# Fitting a minibinder to a charged, helical surface

How does a small protein grip a helical surface where lysines and arginines surround a few hydrophobic side chains? Burying polar groups costs them their water, so a binder must balance close packing against their need for partners. The target here is a ribosome-associated protein from Cellvibrionales.

Target sequence: MLEKPSKTSVKNEMRRLRDLGKTLISLTDGTLKKINLPDHIYVSIQLAKKMSSDEAKRRQISFLGKQLRDMEDSDVLRIIKRISSAHGRPNYKLNEVYSWQKKLLLGDINALEEFVTQYPNTDRQKLKNLQRAVFRTRNECNKPKAKKKLFEYITHLVVESSIHS

Starting minibinder, 85 residues: ESAVEMFRRNLKGYLEFFEEDEDEFEDEDEDEDEEGLFSSMIEYAKSLAMYFYANLGYSPEEARELLEEALKAIEELRKKKKKKQ

Predicted complex (target, then binder):
């Protein structure tokens, strides 16, 4: 006998699907094309990426979660697997990126060399300049901007190295 | 499915999702006023039409026609709700 899912179970599934939607929105267009998403899902992701209003974006993410729920489970699992293959698991890679950024910003003398050794495609001078920009920024309003630029560069390198050709 | 059919599918899906009682699917505040809901539907329609113009090769006139169709659908939905009052 099929039982109806509990209200808690439905809420948890919708949260997971909205989180999947947020992950899809964070991916580059090149990565999204590799996932081979249905066109109506791809459009919804692109709309969410361009929305500036927090309320509009929240509603779009909720709608995207609903669209993902309406897909067959096998298709959703295929999307998740392709994200993992192309990009790695988002939480796993983000934790690694945050760990590297923390090391670089704590003034660890060896952190830059350790990063370049592990990610040989790194432009050493660019990474050094981005790190120095965070340390030279004395305006608290501009420090998050400098940290964001460093974060984005580290993310690019960590993600690129996980995609072997 | 043609691009126009995909426009209509996405619009219909969005309007139906927020017309229905979807409180279980929202993360936070469920109590949004009706004006805010219709404002969000209008913003969605504008964003969708802009996407077709910017990314799918639609002319400004074609995109405007799609937007006008969407705005009519939203207004009809608004009138339907007011008639029940």
């Amino acid at each position: 006998m099929l039982e109806k899912p509990s209200k808690t179970s439905v809420k948890n599934e919708m949260r997971r699907l909205r989180d999947l939607g947020k992950t899809l929105i964070s991916l580059t267009d090149g990565t999204l094309k590799k996932i081979n998403l249905p066109d109506h899902i791809y459009v919804s992701i692109q709309l969410a990426k361009k929305m500036s209003s927090d309320e509009a974006k929240r509603r779009q993410i909720s709608f995207l979660g609903k669209q993902l729920r309406d897909m067959e489970d096998s298709d959703v699992l295929r999307i998740i697997k392709r994200i993992s293959s192309a990009h790695g698991r988002p939480n796993y890679k983000l934790n690694e990126v945050y760990s590297w950024q923390k090391k670089l910003l704590l003034g660890d003398i060896n952190a830059l060399e350790e990063f370049v050794t592990q990610y040989p495609n790194t432009d050493r001078q660019k990474l050094k300049n981005l790190q120095r920009a965070v340390f030279r920024t004395r305006n608290e309003c501009n420090k998050p901007k400098a940290k964001k630029k460093l974060f984005e560069y580290i993310t690019h390198l960590v993600v690129e190295s996980s995609i072997h050709s | 499915e043609s691009a126009v059919e995909m426009f209509r599918r996405n619009l219909k899906g969005y309007l139906e999702f927020f017309e229905e009682d979807e409180d279980e699917f929202e993360d936070e505040d469920e109590d949004e006023d009706e004006e805010g809901l219709f404002s969000s539907m209008i913003e969605y329609a504008k964003s969708l039409a802009m996407y077709f113009y910017a990314n799918l090769g639609y002319s400004p006139e074609e995109a405007r026609e799609l937007l006008e169709e969407a705005l009519k659908a939203i207004e009809e939905l608004r009138k339907k709700k007011k008639k029940k009052q």

All structures and binding outcomes here are computed predictions, not measurements. Each mutant is compared with the parent, the best design so far. Substitutions are always in the binder, and the residues they touch belong to the target.

## The first helix and the loop

What does N10H/L37V do, when binder Asn10 hydrogen-bonds to the backbone of target His40 and Leu37 packs against Arg59? It scores level with the parent, which stays. The new histidine trades the hydrogen bond for packing on His40 and Val43, while the shorter valine only grazes Arg59. Gains and losses may cancel.

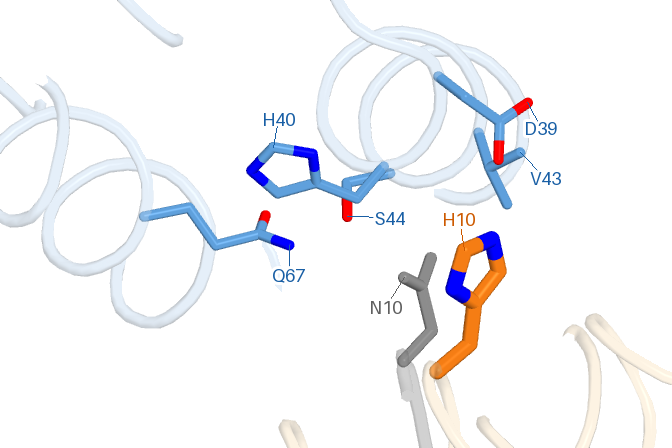
N10H near target His40 and Val43, with the old side chain gray, the new one orange and target residues blue. Throughout, dashed lines are the polar contacts of just the one model drawn; the description keeps to bonds found in a majority of the models.

How about E26A/D31E, where Glu26 brushes target Arg18 and Asp31 has no steady partner? Again the mutant ties and is set aside. Neither new residue holds a contact, suggesting that these loop side chains contribute little.

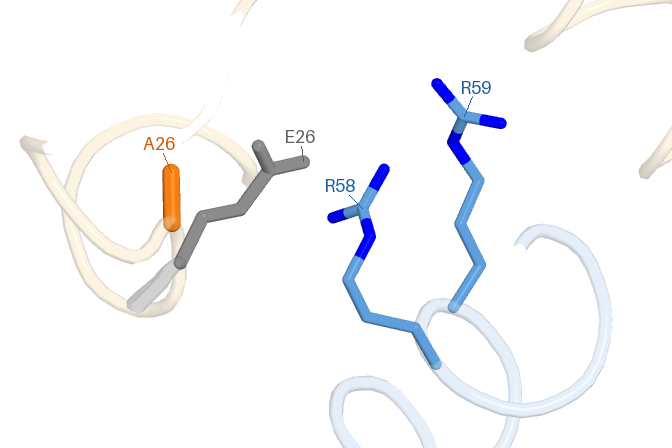
E26A with target Arg58 and Arg59.

What happens with M6F/S47T, given that Met6 lies on target Asp39, His40 and Val43, and Ser47 skims Leu47 and Met51? This mutant scores above the parent and replaces it. Phe6 covers the same residues with a rigid ring, Thr47 packs on target Leu47, and binder Glu43 gains contacts with Met51 and Ser52. Either substitution could improve the fit, and their effects cannot be separated.

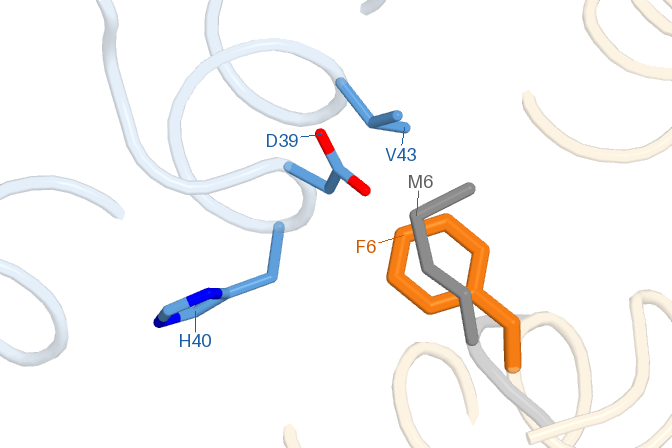
M6F against target Asp39, His40 and Val43.

## Around the target's Leu47, Met51 and Gln60

Does L37V/Y44F matter, with Leu37 resting on target Arg59 and Tyr44 on Leu47, Met51 and Gln60? It scores even with the parent and is not kept. Val37 mostly withdraws from Arg59, while Phe44 retains the tyrosine's partners, so the hydroxyl appears dispensable.

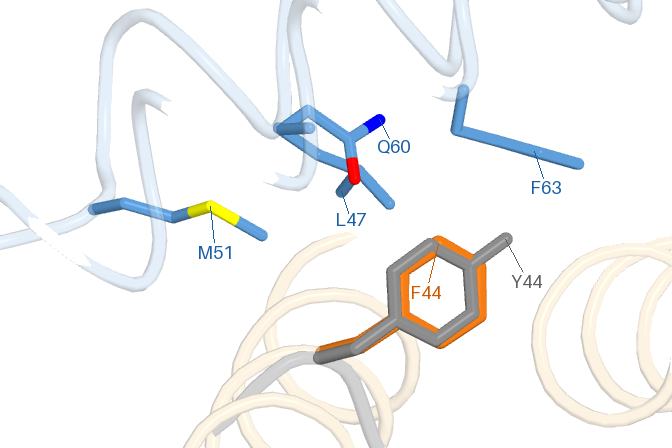
Y44F among target Leu47, Met51, Gln60 and Phe63.

And Y44F/Y58V, which pairs that substitution with one at Tyr58, a loop residue with no steady target contact? The pair scores above the parent and is carried forward. Phe44 keeps the same partners and Val58 finds none, leaving the gain unexplained by contacts. Since Y44F has just tied in different company, it cannot take sole credit.

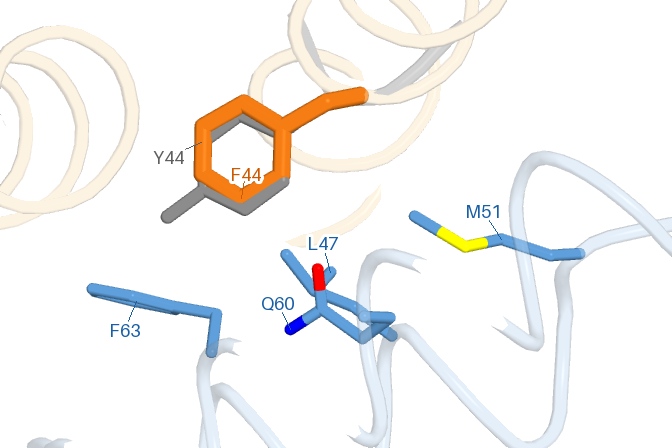
Y44F beside target Leu47, Met51, Gln60 and Phe63.

What follows from D23W/F44K, which replaces Asp23, salt-bridged to target Lys7, and the ring lying on Leu47, Met51 and Gln60? The mutant scores below the parent. Trp23 moves onto Arg69, and Lys44 packs on Leu47 and Met51 while hydrogen-bonding to Gln60. Putting a charge beside hydrophobic residues may be costly, though the lost salt bridge could also count.

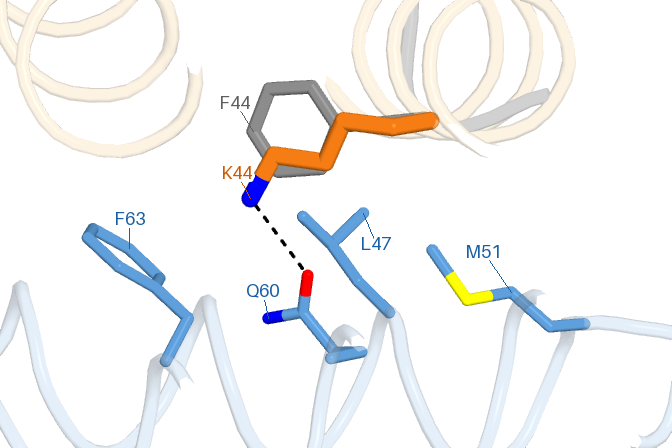
F44K with target Leu47, Met51 and Gln60.

How does E24D/F44W fare, altering Glu24 on target Val10 and Phe44 in that same patch? It scores alongside the parent without displacing it. Asp24 still reaches Val10, and Trp44 covers Leu47 and Met51 and hydrogen-bonds to Gln60. The patch seems to have room for a larger ring.

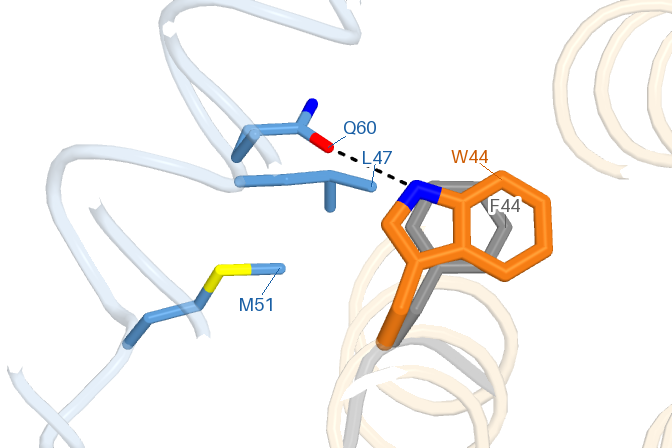
F44W with target Leu47, Met51 and Gln60.

## Near the target's Phe63 and Arg59

What comes of G13Y/Y14E, where Gly13 just grazes target Phe63 and Tyr14 packs against it? This one scores far below the parent. Both new residues touch Phe63, with Tyr13 hydrogen-bonding to Asp70 and Glu14 to Gln60, but binder Phe44 loses Met51 and Gln60. Added bulk or a poorly solvated acid may disturb the central packing more than the new bonds can repay.

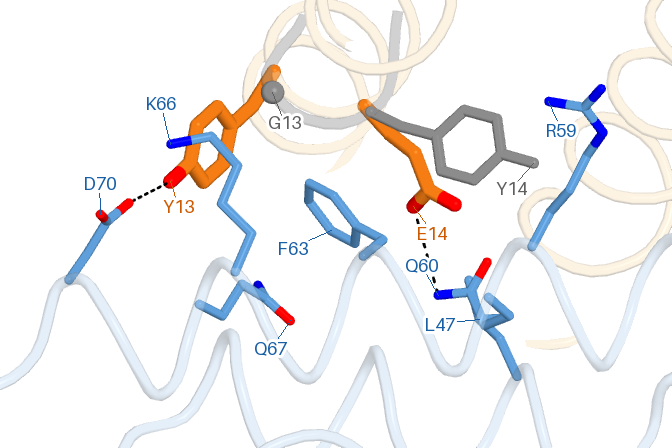
G13Y/Y14E with target Gln60, Phe63 and Asp70.

What about E24D/G36Y, with Glu24 touching target Val10 and the Gly36 backbone hydrogen-bonding to Arg59? The mutant scores level, so the parent stands. Asp24 has no steady contact this time, and Tyr36 packs on Glu55. Neither original interaction looks essential.

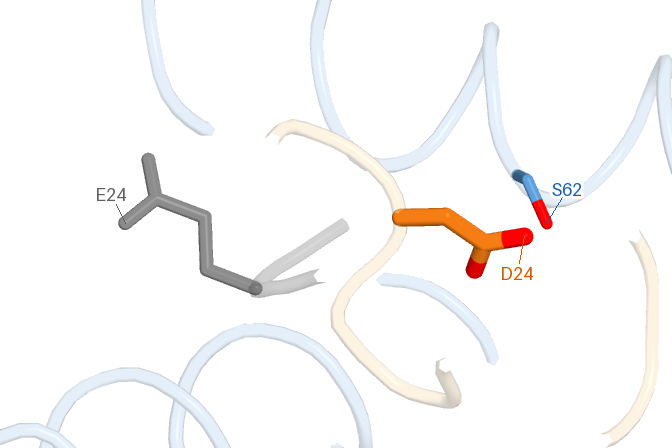
E24D with target Ser62, the old binder laid onto the new pose.

## Where the two helices meet the target

Does F18H/L48M shift anything, given that Phe18 leans on target Arg59 and Leu48 on Leu47? It scores about the same and is dropped. Both replacements keep those partners, probably because histidine still offers a flat ring and methionine a flexible hydrophobic chain.

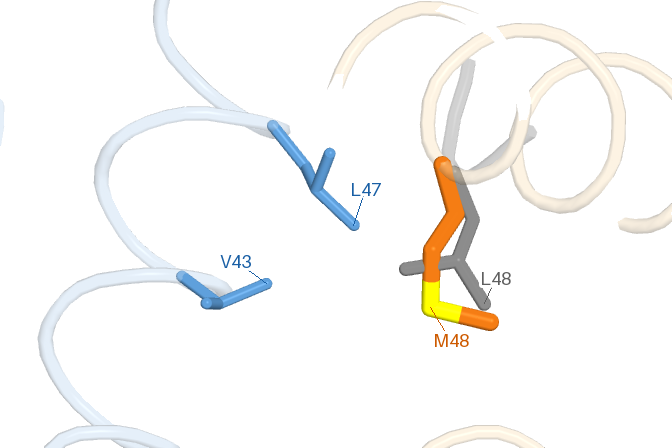
L48M beside target Val43 and Leu47.

And E43N/L48F? Binder Glu43 packs on target Met51 and Ala56 and hydrogen-bonds to Ser52 and the backbone of Ser52 and Ser53, while Leu48 touches Leu47. The result scores far below the parent. Asn43 retains only Ala56, and Phe48 spreads across Val43 and Leu47. Asparagine may be too short to reach the serine loop, or the new ring may crowd its neighbors.

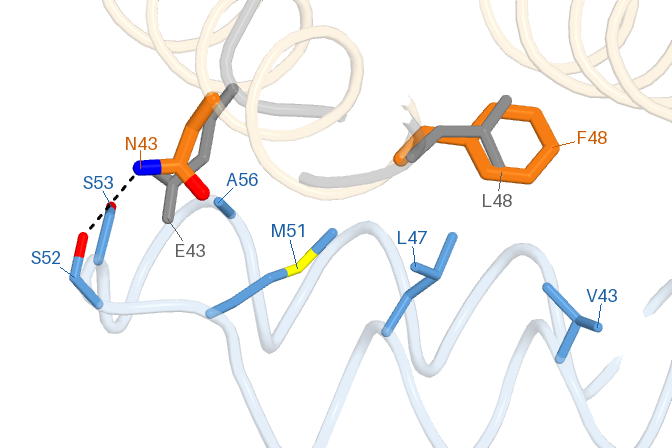
E43N/L48F with target Val43, Leu47, Met51, Ser52, Ser53 and Ala56.

What is the effect of F17Q/Y51F, when Phe17 spans target Ser62, Phe63 and Lys66, and Tyr51 spans Val43, Gln46 and Leu47? It scores below the parent. Gln17 holds only Phe63, and Phe51 loses Val43. Reduced coverage is a plausible cause, at either position or both.

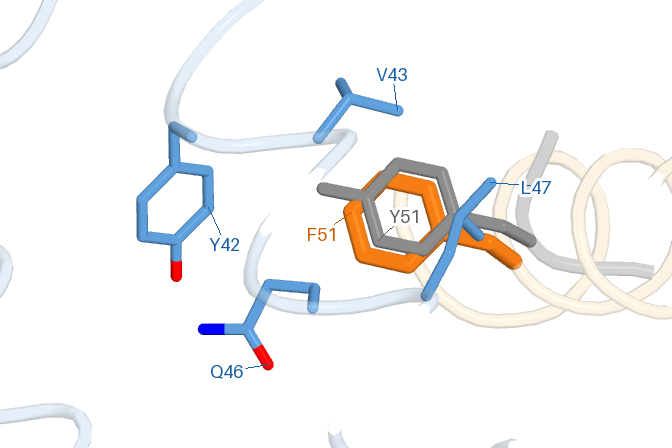
Y51F against target Val43, Gln46 and Leu47.

How does E26A/F44E turn out, changing Glu26, which brushes target Arg18, and Phe44 on Leu47, Met51 and Gln60? The mutant scores far below the parent, and no reliable bound arrangement emerges. E26A was tolerated earlier, so suspicion falls on Glu44, which would swap a ring for a carboxylate beside hydrophobic side chains.

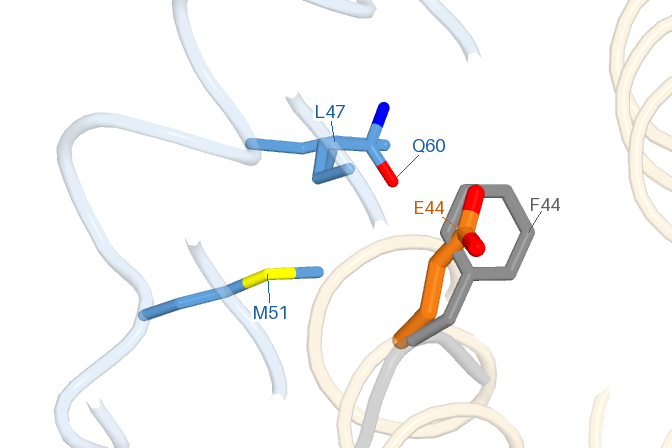
F44E with target Leu47, Met51 and Gln60.

What does N10F/E43Y bring, with Asn10 now only skimming target His40 and Val43, and Glu43 engaging Met51, Ala56 and the serine loop? It scores on a par with the parent, which is retained. Phe10 packs broadly, from His40 and Val43 to Ser44, Leu47 and Phe63. Tyr43 keeps Met51, Ala56 and a hydrogen bond to the Ser52 backbone. Reach may matter more than charge at position 43, although Phe10 could be masking a loss.

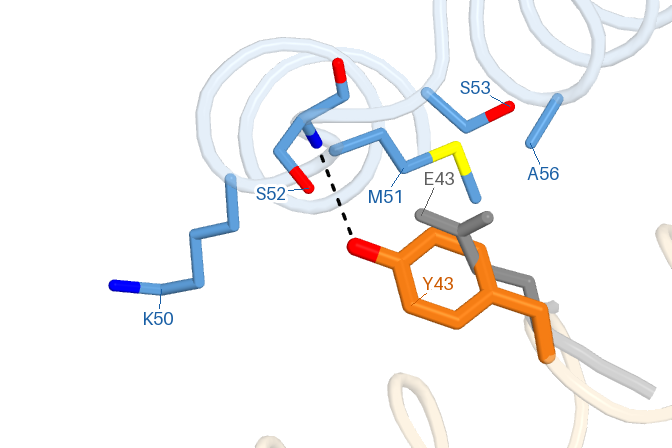
E43Y near target Met51, Ser52, Ser53 and Ala56.

What about Y14I/F17W, replacing Tyr14 on target Phe63 and Phe17 on Ser62, Phe63 and Lys66? This pair scores far below the parent. Both keep their partners, and Trp17 adds a hydrogen bond to Ser62, though binder Phe25 slips off Met14 and Lys66. The contacts explain little of so large a drop. Shape may be responsible, as both mutants lacking Tyr14 fall steeply, each with a second substitution.

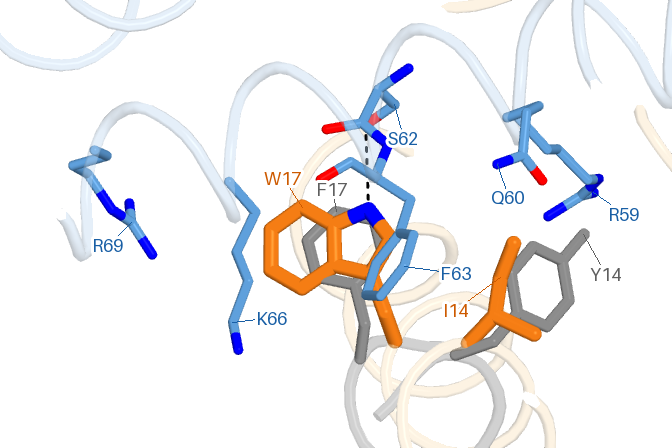
Y14I/F17W with target Ser62, Phe63 and Lys66.

## The acidic loop and the central patch

How does D23E/D31T compare, given that Asp23 forms a salt bridge with target Lys7 and Asp31 lightly touches Arg59? It scores level and is not adopted. Neither replacement has a steady partner. The salt bridge thus seems expendable, which points toward Lys44 or the added tryptophan in the earlier D23W/F44K decline.

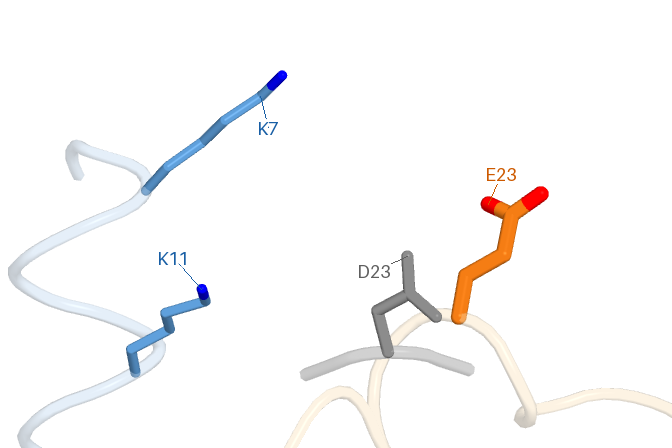
D23E with target Lys7 and Lys11.

What happens with D31S/F44L, which changes the same Asp31 near target Arg59 and the ring on Leu47, Met51 and Gln60? It scores far below the parent. Ser31 has no steady contact, and Leu44 reaches only Met51. Since other substitutions at position 31 are tolerated, leucine is the likelier cause: it is hydrophobic, but apparently lacks the breadth to span this patch.

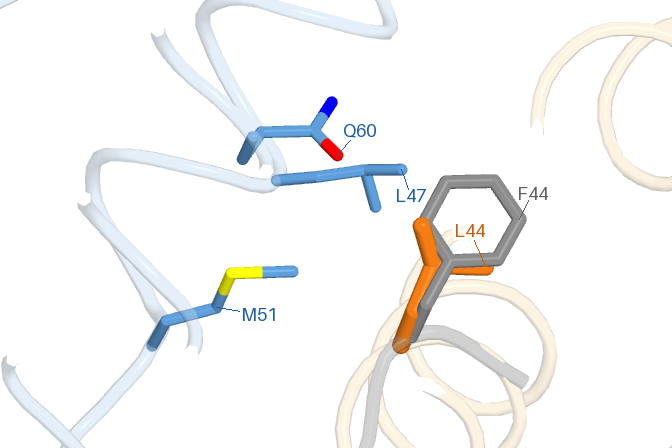
F44L with target Leu47, Met51 and Gln60.

Where does F25Q/E26P land? Binder Phe25 packs on target Met14, Lys66 and Arg69 and makes a backbone hydrogen bond to Arg18, which Glu26 brushes. The mutant scores even with the parent, which stays. Gln25 has no steady contacts, and Pro26 only grazes Lys11 and Arg18. Even this well-connected loop residue seems to add little to predicted binding.

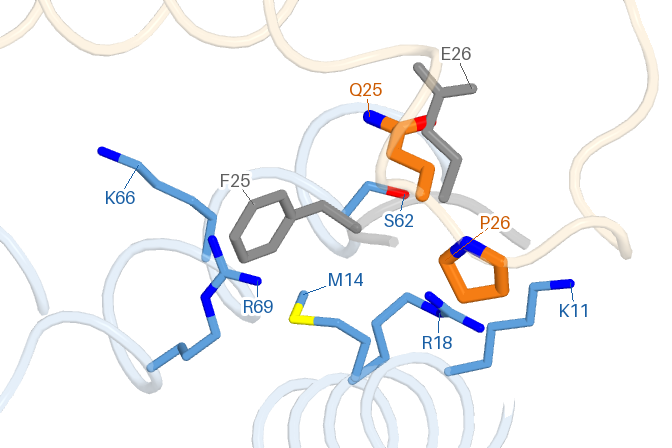
F25Q/E26P with target Met14, Arg18, Lys66 and Arg69.

## What this target asks of a binder

The best design combines M6F/S47T with Y44F/Y58V. It scores far above the starting binder, and its interface is predicted with confidence.

Final sequence: ESAVEFFRRNLKGYLEFFEEDEDEFEDEDEDEDEEGLFSSMIEFAKTLAMYFYANLGVSPEEARELLEEALKAIEELRKKKKKKQ

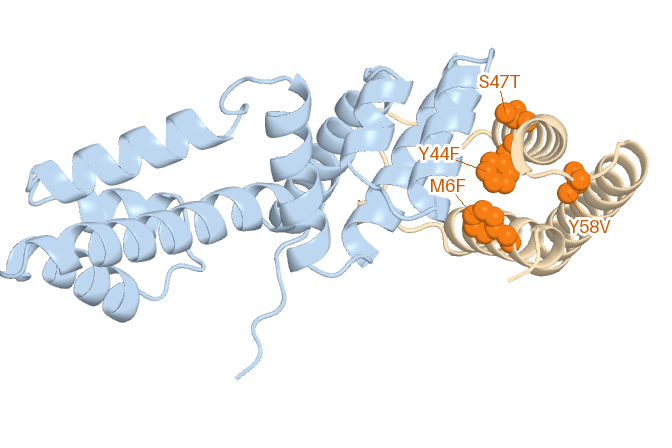
The final complex, with the target pale blue, the binder pale orange and side chains that differ from the start as orange spheres.

The predictions favor an interface carried by the binder's two helices, though paired substitutions make each assignment an inference. The clearest preference is an aromatic ring at binder position 44, over target Leu47, Met51 and Gln60. Phenylalanine, tyrosine and tryptophan all fit, while mutants with lysine, glutamate or leucine there score lower.

They also favor keeping binder Tyr14 and Phe17 against target Phe63, with Gly13 alongside, and a long side chain at position 43 that can hydrogen-bond to the Ser52 backbone. Binder Phe6 and Tyr51 cover target Val43, while Thr47 and a leucine or methionine at 48 meet target Leu47.

The binder's acidic loop tolerates considerable change, despite the target's many positive charges. The things to avoid are charge in the central hydrophobic patch, side chains too short to span it, and giving up a well-fitted ring for an extra hydrogen bond.